A proline in a loop between helices is the landmark of this site on DarP, the dual-action ribosomal maturation protein of a Gammaproteobacteria bacterium. Around it lie hydrophobic side chains, small polar residues and a pair of arginines.

Target: MDNTQPEHDEPEIKSRTQKKREAEALQAIGERLVGLSDKQLKQLNLPETLFDSIKQAQSIHAHGGKKRQLQYIGKLMRDENLDMDSITHLLAQIDTQASAENQAFKAIEQWRDRLVEEGNQAVSLLLEQYPQADVQQIRQLVRNANNKKNEKLAKKSKKAIFQLIKQLMTDNQE

Starting binder: SEEEMRRVDADYDREMGELLLRLQQLYKELPPAAAKSPEAGAEVKRQIAEVLRQFKEADERFQREMREAA

Co-folded model of the target and the binder:
């Protein structure tokens, strides 16, 4: 007496399409791996053949040769027993971190530009969000950034404002 | 005159610095005051609003005095 049902309750109407999509997803992941640093790649414990193929792809500058190498990497990824959960997890972490870094950089630039343009009004707004900011230091940097008679000091001061705001945002995340 | 404009600018700079330091202190006081009671938090918020009014008044006075000194 057999109580086991088949695992295929639905016909495989789209199985060819599913296989193509899976192969394309693996190739896309392989292309992402080519963009990683050696430190990131080593975290994945990739088979040596795949690791070496990724490193070769990184050194290929010709579009056609690189495309062929990427296709080969996709084949290796289908043929190897890879820990895809670890790979996709690392890629998701990288994407999340890159997006956060871009947002933080834009926020720092916006504060710097507001401080230089709006002066004390922007300092009052900064203090609402970062009450621990050094008011006297920021005000001096803003005055120096607006010093039209000393362009070297102004440029240096704008850089200092950027670094000060970056530090404020980092300390606030503790 | 240029001397008058420098004096007006120096007075404004000193006043704004004092107001910003008061504002900073009030912003530091707000979270613990709000944690103690809604009434304590509201008092700190009222003081912040007063400092911001003084801030605006000082800025408007500076603009007038700079025009007059020019």
């Amino acid at each position: 007496m057999d109580n086991t049902q088949p695992e295929h309750d639905e016909p495989e109407i789209k199985s060819r399409t599913q296989k193509k999509r899976e192969a394309e997803a693996l190739q896309a992941i392989g292309e992402r791996l080519v963009g990683l640093s050696d430190k990131q790649l080593k975290q994945l414990n990739l088979p040596e053949t795949l690791f070496d193929s990724i490193k070769q792809a990184q050194s290929i500058h010709a579009h056609g040769g690189k495309k062929r190498q990427l296709q080969y990497i996709g084949k290796l990824m289908r043929d190897e027993n890879l820990d895809m959960d670890s790979i996709t997890h690392l890629l998701a972490q990288i994407d999340t971190q890159a997006s956060a870094e871009n947002q933080a950089f834009k926020a720092i630039e916006q504060w710097r530009d507001r401080l230089v343009e709006e002066g004390n009004q922007a300092v009052s707004l900064l203090l609402e969000q970062y009450p621990q900011a050094d008011v006297q230091q920021i005000r001096q940097l803003v005055r120096n950034a607006n010093n039209k008679k000393n362009e070297k000091l102004a440029k240096k001061s704008k850089k200092a404002i950027f670094q000060l705001i970056k530090q404020l945002m980092t300390d606030n995340q503790e | 005159s240029e001397e008058e404009m420098r004096r007006v600018d120096a007075d404004y700079d000193r006043e704004m610095g004092e107001l910003l330091l008061r504002l900073q202190q009030l912003y530091k006081e707000l979270p613990p005051a709000a944690a103690k009671s809604p009434e304590a938090g509201a008092e700190v918020k009222r003081q912040i609003a007063e400092v911001l009014r003084q801030f605006k008044e000082a800025d408007e006075r500076f603009q007038r005095e700079m025009r007059e000194a020019a």

All structures here are predictions, and each outcome reflects a computed assessment of the interface, not a measurement.

The binder has 70 residues, so every higher number below belongs to the target, including that proline, P131. The binder lays its first helix across the site, from D13 beside R139 and R143 to Y27 and K28 against P131. Each mutant is built from, and compared with, the working design, meaning the best so far.

Problem: What does L20W do in the middle of the first helix?

Solution: The modelled interface deteriorates sharply. L20 nestles among N120, V123, S124, L127 and R139, whereas the tryptophan mutant cannot be placed reliably. The large ring probably overfills this space.

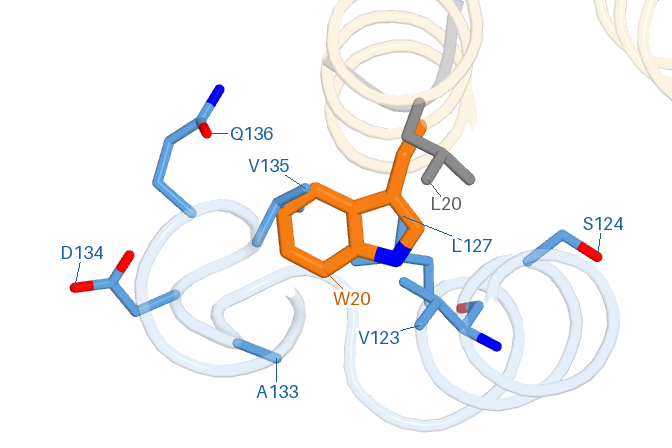
L20W overlaid near V123, S124 and L127, with the old side chain gray, the new one orange and target residues blue. Dashes in these pictures mark polar contacts in a single prediction; the description keeps to bonds found in a majority of the models.

Problem: How do D13P, L20F and L23I fare together?

Solution: This mutant ranks lower. The binder shifts to another pose, with P13 on Q103, F20 on A100 and E101, and I23 grazing Q97 where L23 lay on S124. Proline cannot keep D13's salt bridges to R139 and R143, though any of the substitutions could drive the move.

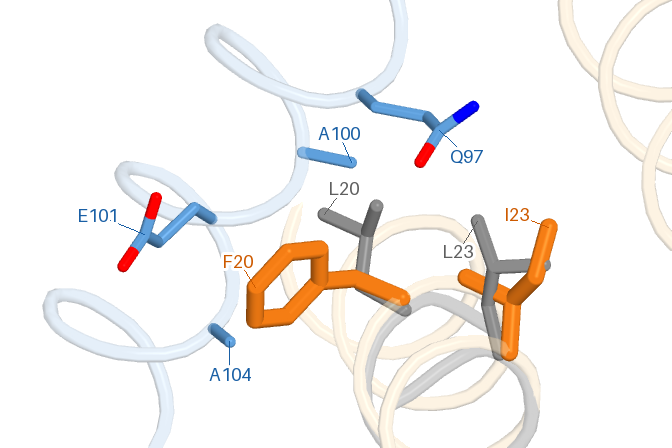
L20F and L23I overlaid near Q97, A100 and E101.

Problem: What about D13F and L21I, with D59Q on the second helix?

Solution: Predicted affinity is much lower, and no dependable pose emerges. Originally L21 rests on V135 and D59 only brushes Q121. Removing D13's negative charge from beside two arginines is a plausible cause, but it is not tested alone.

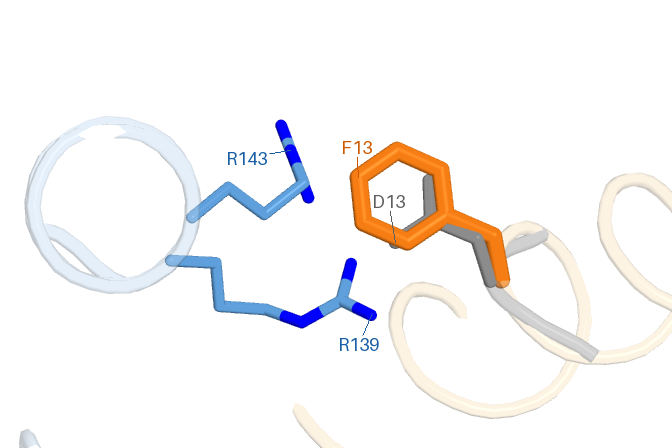
D13F overlaid beside R139 and R143.

Problem: Can arginine stand in for tyrosine in Y27R?

Solution: The substitution is expected to hurt. R27 keeps L127 and E128 and adds a hydrogen bond to the backbone of S124, but loses P131. Aromatic rings pack well against proline, and the new bond apparently does not repay that loss.

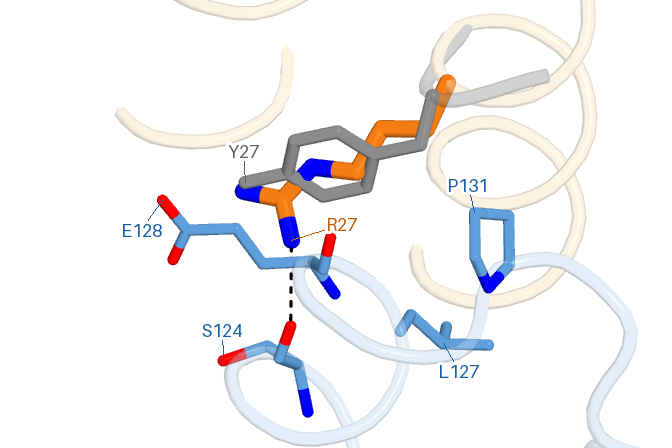
Y27R with S124, L127, E128 and P131.

Problem: What happens with Q24D?

Solution: It ranks far lower, leaving the binder's position uncertain. Q24 lies against L127 and V135 and hydrogen-bonds to the backbone of P131 and A133. Aspartate is shorter, charged and unable to donate hydrogen bonds, so it probably cannot satisfy this loop.

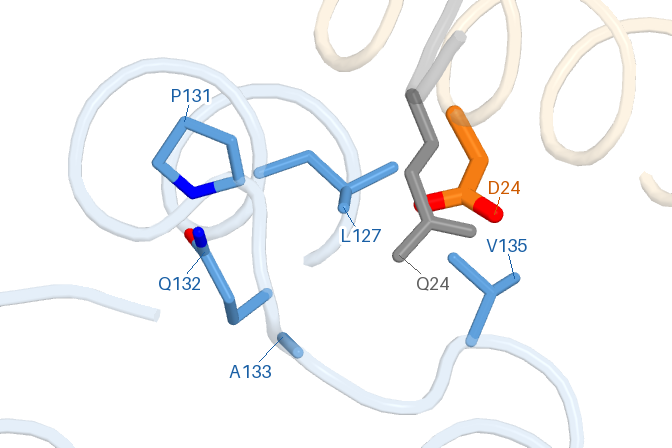
Q24D near L127, P131, A133 and V135.

Problem: Where do L20Y, Q24E and D59E lead?

Solution: The modelled interface deteriorates badly, with no trustworthy pose. Tyrosine may crowd the space L20 fills beside V123, while glutamate has glutamine's length but lacks its amide donor for the loop. Their shares of the loss cannot be separated.

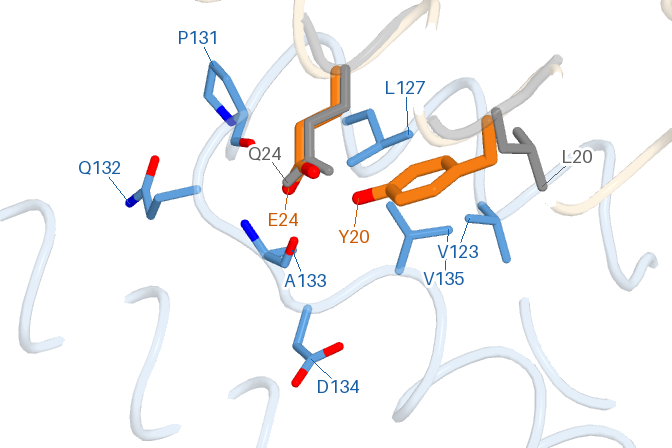
L20Y and Q24E overlaid near V123, L127, P131 and A133.

Problem: How does the second helix take P38E, G41A and F55M?

Solution: Predicted affinity is higher, and this becomes the working design. Positions 38 and 41 make no lasting target contact before or after. F55 lay against N120, Q121 and S124; M55 only skims N120 and S124, while the binder's Y12 gains a hydrogen bond to N120. Replacing proline and glycine may steady the helix, but no substitution can be credited alone.

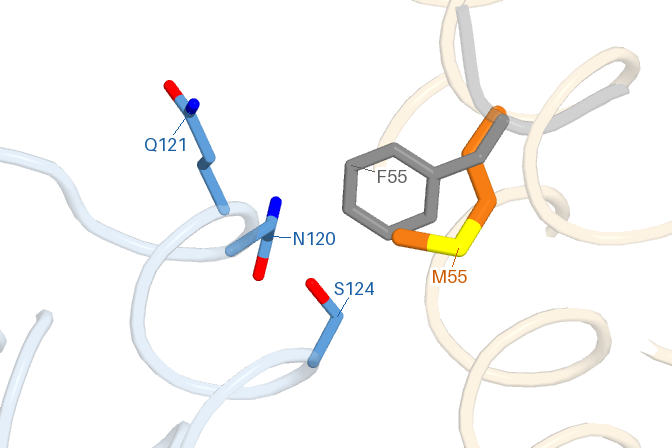
F55M with N120, Q121 and S124.

Problem: What follows from combining L20K, Y27G and L52I?

Solution: The mutant ranks far lower and has no reliable placement. Lysine brings charge to L20's seat on V123, and glycine removes the ring covering L127, E128 and P131. L52 has only marginal contact with S124, so the first two are likelier causes.

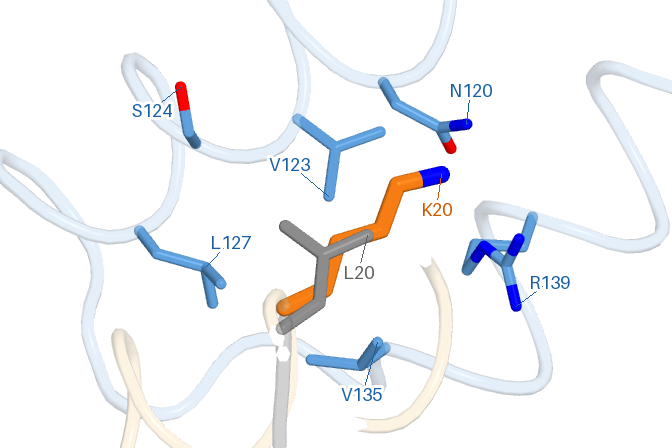
L20K overlaid near V123, L127 and R139.

Problem: And M16F, L23F and Q24E?

Solution: These are expected to hurt greatly, and the pose becomes uncertain. Rigid rings replace the adaptable side chains of M16, on N120, and L23, on S124. Q24 again loses its donor for the loop, which may suffice, although crowding could contribute.

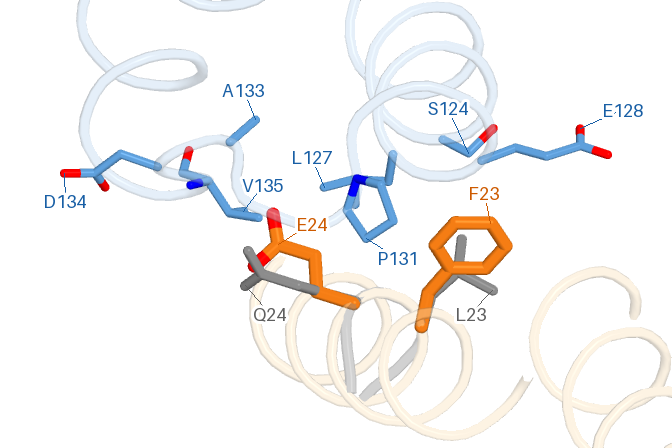
Q24E and L23F overlaid near S124, L127 and P131.

Problem: What does L20K do by itself?

Solution: Predicted affinity is far lower, again without a settled pose. Leucine's packing against N120, V123, S124 and R139 gives way to a positive charge near an arginine. Taken with L20W, this suggests that both size and hydrophobicity matter here.

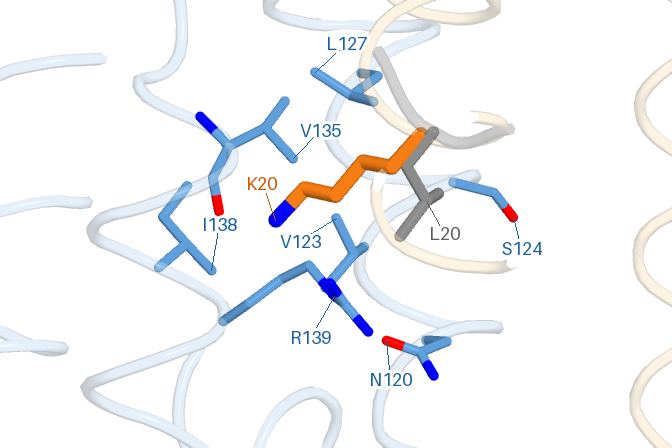
L20K overlaid among N120, V123, S124 and R139.

Problem: How does G17Y, glycine to a large ring, turn out?

Solution: It ranks about level and is not kept. G17 scarcely reaches R139, whereas Y17 lies against V135, Q136 and R139 and hydrogen-bonds to Q136. The binder's M55 also settles onto S124. The contacts do not explain why these additions bring no gain.

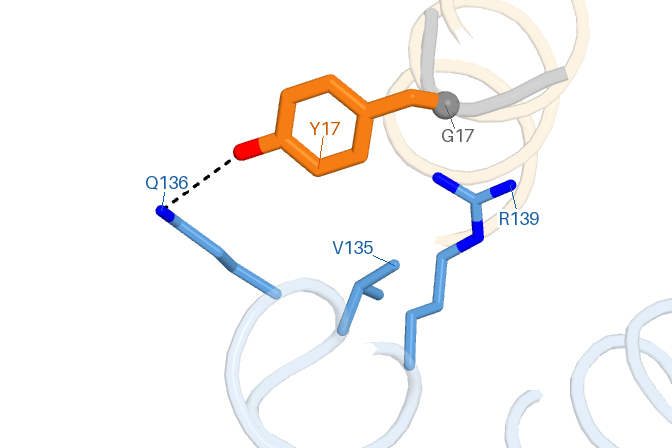
G17Y with V135, Q136 and R139.

Problem: What is the effect of L52K on the second helix?

Solution: The modelled interface improves, so K52 joins the working design. Leucine just grazes S124; lysine grazes both S124 and E128. A positive charge near that glutamate may be favorable, although no salt bridge is seen.

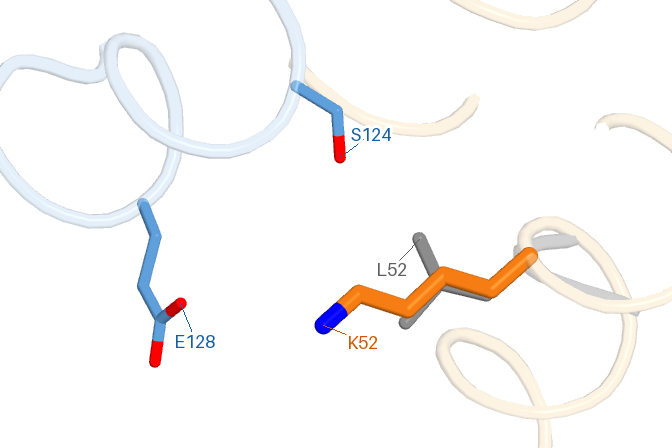
L52K with S124 and E128.

Problem: What do G17E, L20P and D59Q do?

Solution: The combination ranks much lower, with no credible pose. Proline tends to break a helix and would give up much of L20's packing, which now includes V135. It is the likeliest cause, since G17 only brushes R139 and D59 now lacks steady contact, but this remains an inference.

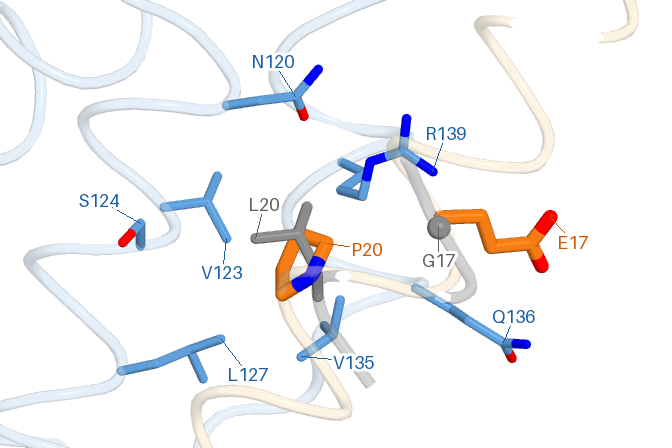
L20P and G17E overlaid near V123, V135 and R139.

Problem: Does A34G, late in the first helix, matter?

Solution: Predicted affinity is essentially unchanged, and the working design keeps alanine. Neither residue stays in touch with the target. The binder's M16 loses a contact with R139, at no evident cost.

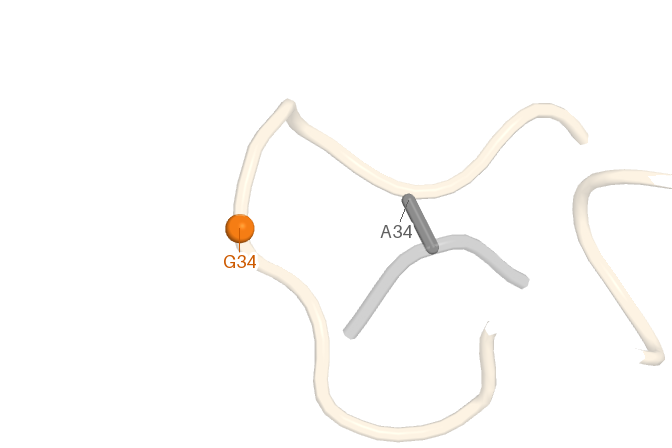
An overlay of A34G, with no target residue close enough to draw.

Problem: How do Y12F, Y27W and D59Y compare?

Solution: The modelled interface deteriorates greatly. Without a hydroxyl, F12 loses the hydrogen bond to N120 and hardly meets it. W27 keeps tyrosine's partners, L127, E128 and P131, and position 59 stays clear of the target. Elsewhere, M16 loses R139 and K28 loses Q132. The missing bond may matter, but the substitutions are not separated.

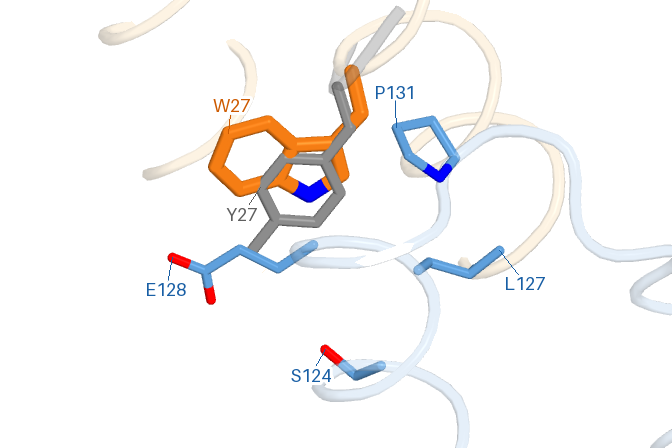
Y27W with L127, E128 and P131.

The best design overall carries P38E, G41A, L52K and F55M. It ranks far higher than the start, and its interface is predicted with confidence.

Final binder: SEEEMRRVDADYDREMGELLLRLQQLYKELPPAAAKSEEAAAEVKRQIAEVKRQMKEADERFQREMREAA

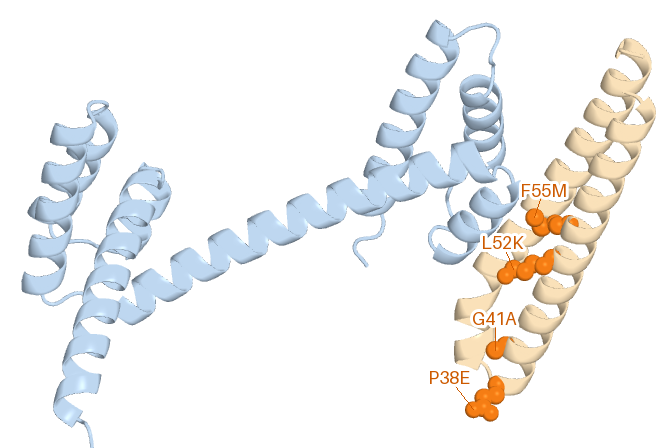
The final complex, with the target pale blue, the binder pale orange and side chains differing from the start as orange spheres.

For this target, the predictions favor a first helix with a medium-sized hydrophobic residue at binder position 20, a glutamine at 24 to bond with the backbone of P131 and A133, and a tyrosine at 27 against P131. Less directly, they support an acidic residue at 13 facing R139 and R143, and Y12's hydroxyl for N120. M16, L21, L23 and K28 complete the packing.

The predicted gains come from the second helix: lysine at 52 near E128, and E38, A41 and M55 as a set. The predictions argue against large rings or positive charge at 20, acids at 24, arginine at 27 and, more tentatively, proline within the binding helix.